An arginine ringed by antibody aspartates and backbone hydrogen bonds marks this site on a bacterial IraD/Gp25-like domain-containing protein. The surface around it is mostly helical and rich in further arginines, and the binder is an antibody Fv. All structures and binding effects described here are predicted by computation, and none has been measured.

Target sequence: MIAPAAASIPRRAHWQLALGGDGYAQALDDLRQAIAIILTTRRGSDPLRPEFGSDLWRYLDHPIDRARPHLVREVYAAIRRWEPRVKIERVSVDLDEAHHLSIGVHFAAADGLSGLAEVRP

Starting design: VH: EVQLVQSGAEVKKPGSSVKVSCKASGYTFTDHDMHWVRQAPGQGLEWIGEIDPDDGVTKYNQKFKDRATLTVDKSTSTAYMELSSLRSEDTAVYYCARLLTNGDAPALDVWGQGTLVTVSS VL: DIQMTQSPSSVSASVGDRVTITCKASQSVVDWLAWYQQKPGKSPKLLIYKGGILGSGVPSRFSDSGSGTDFTLTISSLQPEDFATYFCQQLFESPYTFGGGTKVEIK

Computed backbone of the complex, before any changes:
Amino acid sequence: MIAPAAASIPRRAHWQLALGGDGYAQALDDLRQAIAIILTTRRGSDPLRPEFGSDLWRYLDHPIDRARPHLVREVYAAIRRWEPRVKIERVSVDLDEAHHLSIGVHFAAADGLSGLAEVRP
Amino acid sequence: EVQLVQSGAEVKKPGSSVKVSCKASGYTFTDHDMHWVRQAPGQGLEWIGEIDPDDGVTKYNQKFKDRATLTVDKSTSTAYMELSSLRSEDTAVYYCARLLTNGDAPALDVWGQGTLVTVSS
Amino acid sequence: DIQMTQSPSSVSASVGDRVTITCKASQSVVDWLAWYQQKPGKSPKLLIYKGGILGSGVPSRFSDSGSGTDFTLTISSLQPEDFATYFCQQLFESPYTFGGGTKVEIK
């Protein structure tokens, strides 16, 4: 009797998240990059994936106090849809020293993995 | 002092329409979204929709999408809610409420006094 | 739509009692939850939002806790003016739904 083929092929996500040390750092960097790509890709700009990305661009020219709730909602919606491996713990929206928006996404993932993705849309 | 003053009570027949006004004072009208909420007698609160008074963009509870219309008049700092095709179950007190925009989370910090709309044959 | 389940529907309490009201969301609303107090014949009044920020003129005996789906409003020492109906509201995902309310009554 042979072992099932599924038992000999580990799941990709399980593999990546089980790595220690430098593997965890690489997994965090991959998640940060995925978050950044989702948030900086304007929805409708990719003709192969017209629903991919976010609508953050709608609010970039608004006063920050008015824009902040909309930006936060959009971050949660886009990440929940396009990067389900993370759970957002907190989103911050601030202006940097050049008065450009900076969005901080504090996230958690499997096996106690957590991190911060900073995105400047 | 920030105030929202609503129009007076209305008695309407089924199938008709009502337009409730909400005059804002004591703040910059275009700095805060306006929400509309209703409360049937002895019942809880139900969200109808919201309008950004700066650009007129609206969002509706799907339940009311085909019957509710939210508008603003910037020159008089007045928001309006029109509800058409009235039914007896639309009998309720209708509130306007201002969205607080400071910080990362919204809340309805100032409410109008309410407008009773009674729908009866 | 996110459903907000508020409990209990009523509570009888005496002046000085600690009163706890819970609100449960059918899916996470993060900490975008507000609490309102409504007295008979009056408009709702904002009490607390964003995990503990008190509304204007709200006394410190009001506090809240929770995030995600489970939230609690606490009145640490009930006063005569606190007999009212309390509502939670999530403002995270449209439609911005309310809990069914909790009536706090004199015992």

H: and L: mark the binder's heavy and light chains, and residues without a prefix belong to the target. Numbering runs sequentially along each chain instead of following an antibody scheme.

At the start, that arginine, R66, forms salt bridges with H:D33 and H:D52 and hydrogen bonds with the backbones of H:T30 and H:D31. H:D104 pairs with R68, and L:E93 with R80. L:W32 lies against P69, V72 and R73, while L:V30 and L:F92 meet Y76. R73 also rests against L:Y96 and bonds to the backbones of L:L91 and L:F92.

The first mutant, H:V57E, ranks about level with the starting design. The valine in CDR-H2 has no lasting target contact, and the glutamate only grazes R58, apparently too little for the opposite charges to matter. The mutation is not kept.

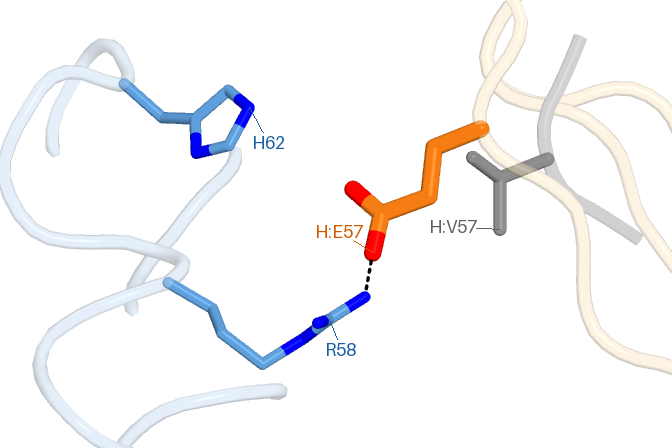
H:V57E is shown near target R58 and H62, with the old side chain gray, the new one orange and target residues blue. Only one of the repeated predictions is pictured each time, with dashes for its possible hydrogen bonds; the text counts only contacts that most of the models share.

L:Y96Q has a strongly negative predicted effect. The CDR-L3 tyrosine lies against R73, and with glutamine the complex cannot be modelled with confidence. Lost packing may contribute in this setting, but there is no reliable structure to confirm it. The starting design stands.

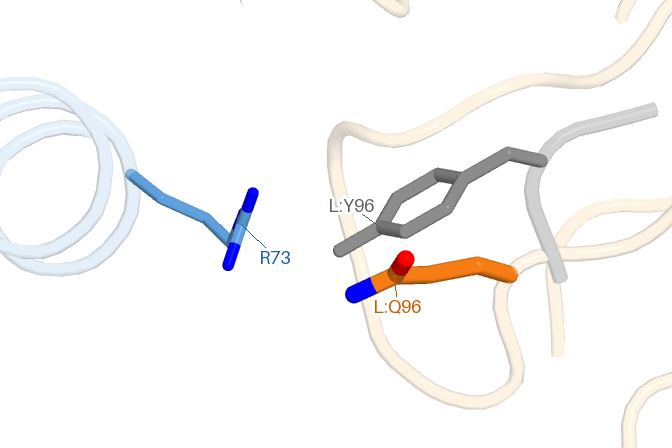
L:Y96Q is shown beside target R73.

H:D33G + H:D104S is predicted to bind far more weakly and is dropped. These aspartates, in CDR-H1 and CDR-H3, form salt bridges with R66 and R68 respectively, which neither glycine nor serine can do. Lost charge pairing is a plausible cause, though the mutant has no dependable placement and neither mutation can be blamed alone.

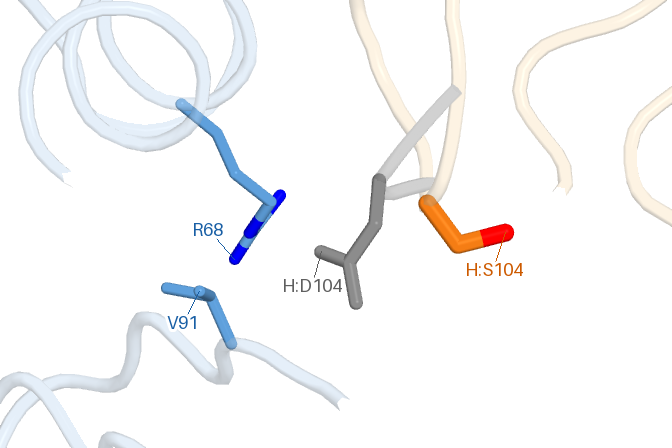
H:D104S is shown with target R68 and V91, with the mutant laid onto the earlier design's pose.

H:V57E + H:L99E ranks better and becomes the best design so far. This time H:E57 forms a salt bridge with R58, while position H:99 in CDR-H3 holds no steady contact as either leucine or glutamate. H:K59 also comes close to the like charge of R73. Since H:V57E alone changes little, the gain seems to need H:L99E, by itself or in combination. Added negative charge may suit this arginine-rich surface.

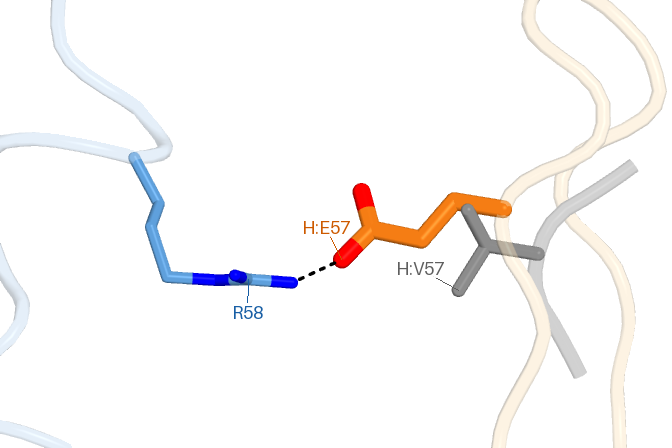
H:V57E is shown with target R58.

Adding L:L91F lowers predicted affinity, so the leucine stays. Both residues hydrogen-bond to R73 through the CDR-L3 backbone, and the contacts do not explain the loss. The larger ring may simply fit less well within the antibody.

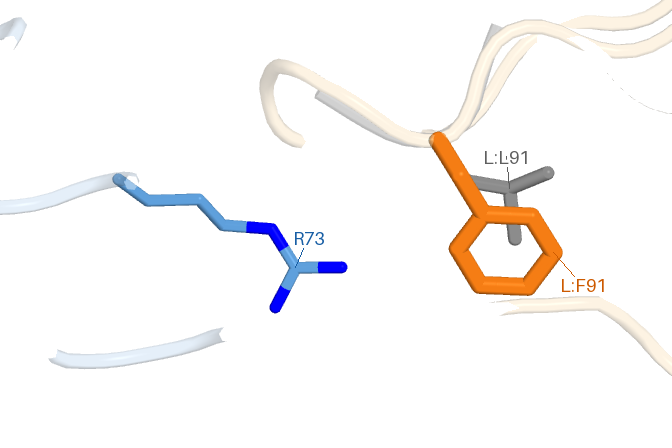
L:L91F is shown next to target R73.

H:P106I is expected to help and is carried forward. The CDR-H3 proline only brushes P69 and R73, whereas isoleucine settles against P69. Elsewhere, H:D104 gains contact with V72, the L:S28 backbone bonds to R80, and L:W32 trades P69 for Y76. H:K59 is no longer close to R73, and L:Y96 loses a hydrogen bond to that arginine. The branched hydrocarbon probably covers the nonpolar ring of P69 better, though the wider rearrangement may also count.

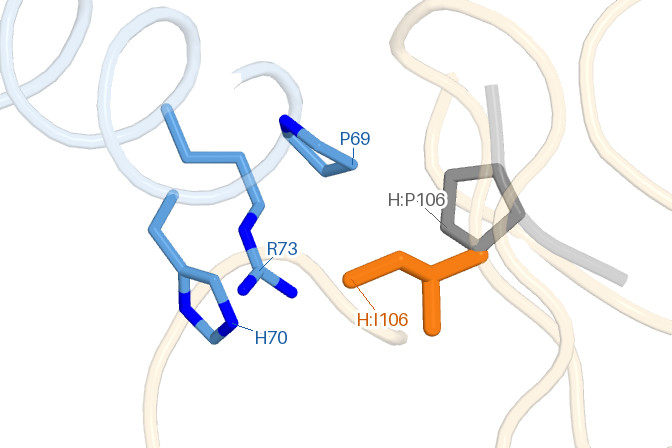
H:P106I is shown with target P69, H70 and R73.

With H:E57A, predicted affinity is essentially unchanged. Neither residue holds a steady target contact in this comparison, which suggests that the R58 salt bridge comes and goes. H:I106 gains contact with H70 and L:Y96 with R73, while H:K59 again approaches R73. The glutamate is retained.

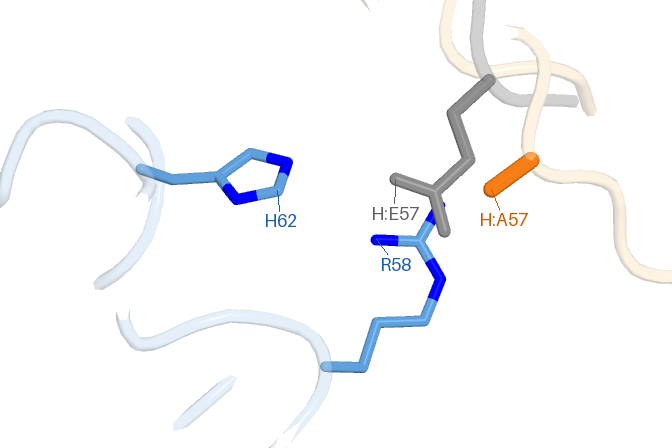
H:E57A is shown near target R58 and H62.

L:Y96N is predicted to bind more tightly and joins the best design so far. By now the tyrosine makes only glancing contact with R73, and asparagine makes no steady contact, so the contacts leave the gain unexplained. Glutamine, a close relative, fares very badly in the starting design. The ring may have become dispensable after the intervening mutations, or the shorter amide may fit where the longer cannot.

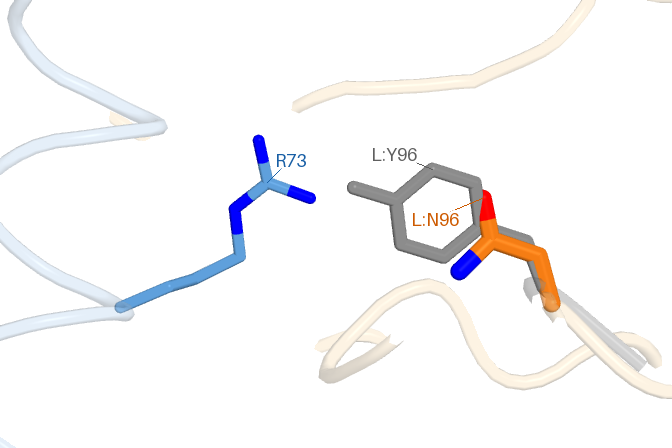
L:Y96N is shown beside target R73.

L:W32F makes little predicted difference and is not adopted. The smaller ring in CDR-L1 still covers V72 and R73 but gives up Y76. H:D104 loses V72 and H:K59 nears R73, while hydrogen bonds appear from H:E99 to H70 and from H:T101 to the D65 backbone. Phenylalanine seems to preserve the essential packing, with the other shifts perhaps cancelling out.

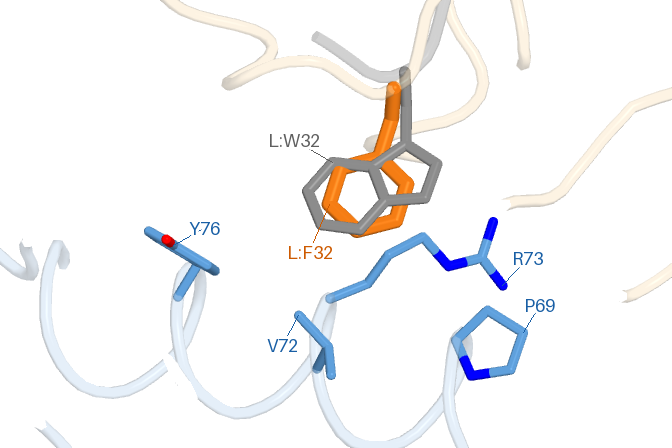
L:W32F is shown with target P69, V72, R73 and Y76.

The predicted effect of H:D31Q is neutral, and the aspartate remains. This CDR-H1 position bonds to R66 through its backbone both before and after, which probably explains why its side-chain charge can be spared.

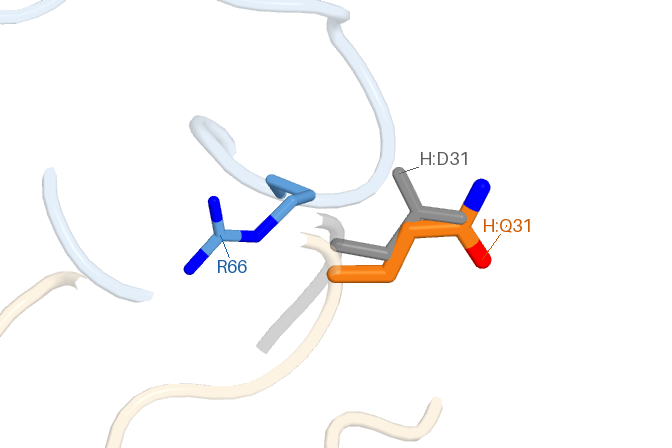
H:D31Q is shown next to target R66.

H:E57M + H:D104W is expected to hurt and is set aside. Methionine lies against R58 but cannot form the glutamate's salt bridge. Tryptophan, despite its size, merely skims P69, whereas the aspartate sits against R68 and V72. H:K59 loses its hydrogen bond to Y59 and ends up near both R58 and R73, and L:F92 loses its packing against R73, although H:E99 gains a bond to H70. Removing acids from beside a basic surface may be the cost, as may the added bulk; neither mutation is tested alone.

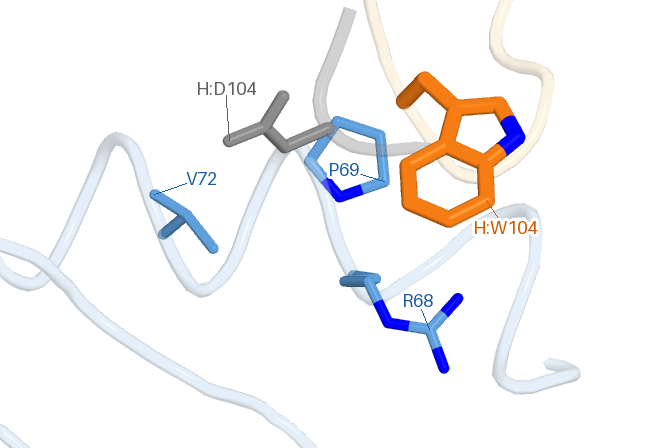
H:D104W is shown with target R68, P69 and V72.

Predicted affinity is far lower for L:W32F + L:F92L, which is discarded. L:F92 in CDR-L3 spans R73, Y76, A77 and R80, but leucine reaches only R73 and Y76. L:F32 keeps V72 and R73 and swaps Y76 for P69. The heavy chain shifts too: H:K59 leaves Y59 and nears R73, H:D104 loses V72, and H:I106 loses P69. A new salt bridge from H:E50 to R73 and packing of H:E57 against R58 do not compensate. Because L:W32F alone is tolerated, the likely cause is L:F92L, or shrinking both side chains at once.

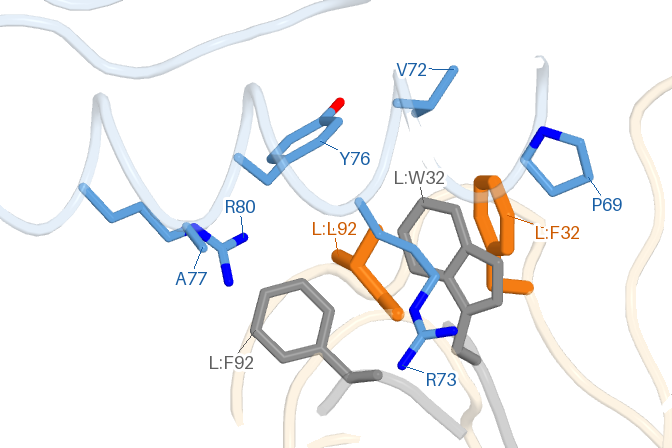
L:W32F + L:F92L is shown with target P69, V72, R73, Y76, A77 and R80.

L:I53T leaves the ranking about where it is. Neither residue at this CDR-L2 position engages the target steadily, so the change in polarity presumably goes unfelt. The isoleucine stays.

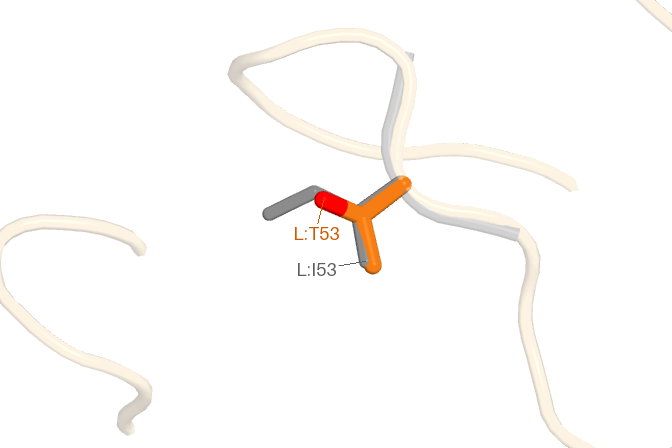
L:I53T is shown with no target residue close enough to draw.

H:H32W + L:W32E ranks far worse and is not kept. H:H32 in CDR-H1 has only a light touch on R66, while L:W32 covers V72, R73 and Y76. The mutant yields no trustworthy model of the complex. Glutamate is probably a poor substitute for that aromatic surface, even beside an arginine, but the new bulk near R66 could also be responsible.

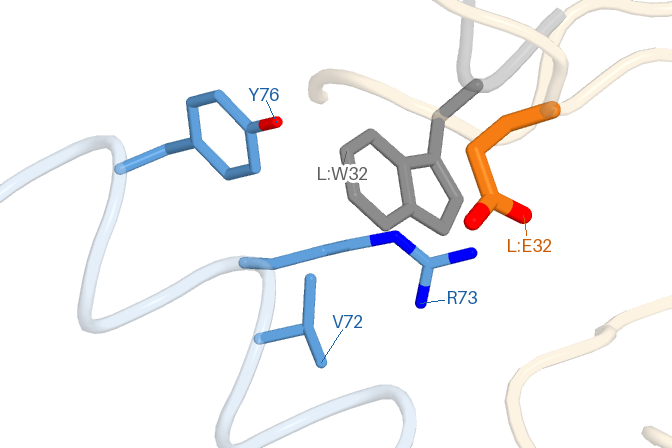
L:W32E is shown with target V72, R73 and Y76.

H:L100I is expected neither to help nor to hurt. This conservative CDR-H3 swap involves no lasting target contact before or after, and the leucine is left in place.

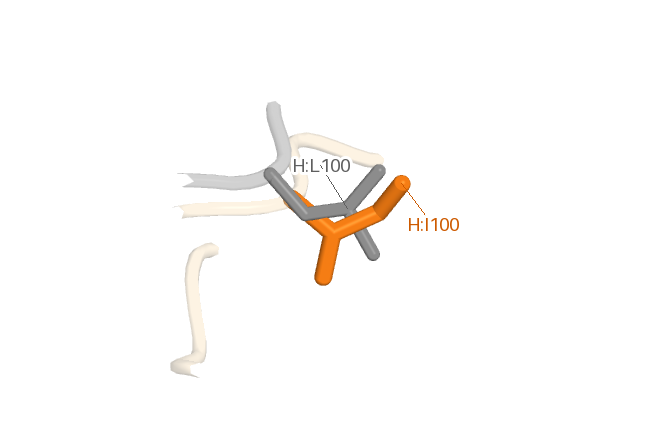
H:L100I is shown with no target residue near enough to draw.

L:L91I + L:F92S is predicted to bind more weakly and is rejected. Isoleucine preserves the backbone bond to R73, but serine only grazes R73 where phenylalanine stretches from there across Y76 and A77 to R80. New hydrogen bonds from H:E99 to H70 and from the H:D104 backbone to R73 do not make up the difference. The missing ring is the likelier cause, although the mutations are not separated.

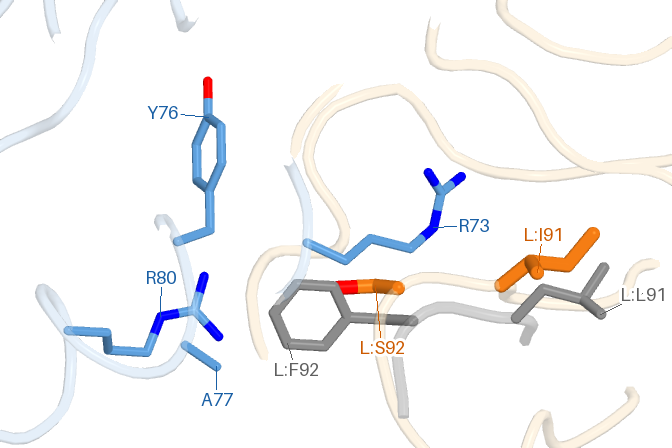
L:L91I + L:F92S is shown with target R73, Y76, A77 and R80.

The best design overall carries H:V57E + H:L99E + H:P106I + L:Y96N. It ranks far better than the start, and its interface is predicted with confidence.

Final design: VH: EVQLVQSGAEVKKPGSSVKVSCKASGYTFTDHDMHWVRQAPGQGLEWIGEIDPDDGETKYNQKFKDRATLTVDKSTSTAYMELSSLRSEDTAVYYCARELTNGDAIALDVWGQGTLVTVSS VL: DIQMTQSPSSVSASVGDRVTITCKASQSVVDWLAWYQQKPGKSPKLLIYKGGILGSGVPSRFSDSGSGTDFTLTISSLQPEDFATYFCQQLFESPNTFGGGTKVEIK

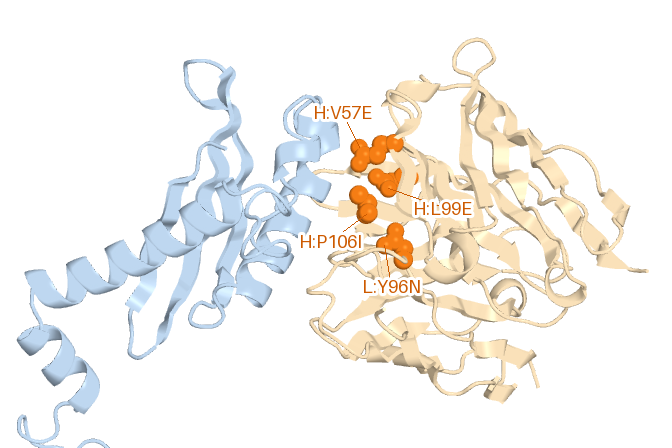
The whole final complex is shown with the target pale blue, the binder pale orange and the side chains that differ from the start as orange spheres.

The predictions favor a binder that brings acids to the target's arginines and nonpolar surface to the helix running from P69 to R80. On the heavy chain, that means H:D33 and H:D52 paired with R66, aspartate at H:104 against R68 and V72, and isoleucine at H:106 over P69 and R73, with H:T101 also meeting P69. Glutamates at H:57 and H:99 are favored as a pair, although the bridge from H:E57 to R58 appears dispensable.

On the light chain, the models favor aromatic rings: tryptophan or phenylalanine at L:32 over V72 and R73, and phenylalanine at L:92 across R73, Y76, A77 and R80. Leucine is preferred to phenylalanine at L:91, and asparagine to tyrosine at L:96 once the heavy-chain mutations are present. H:31, H:100 and L:53 tolerate the substitutions tried but gain nothing from them. The predictions argue against removing interface acids together, shrinking L:F92 or trading L:W32 for a charge, with the caveat that each of these warnings comes from a double mutant.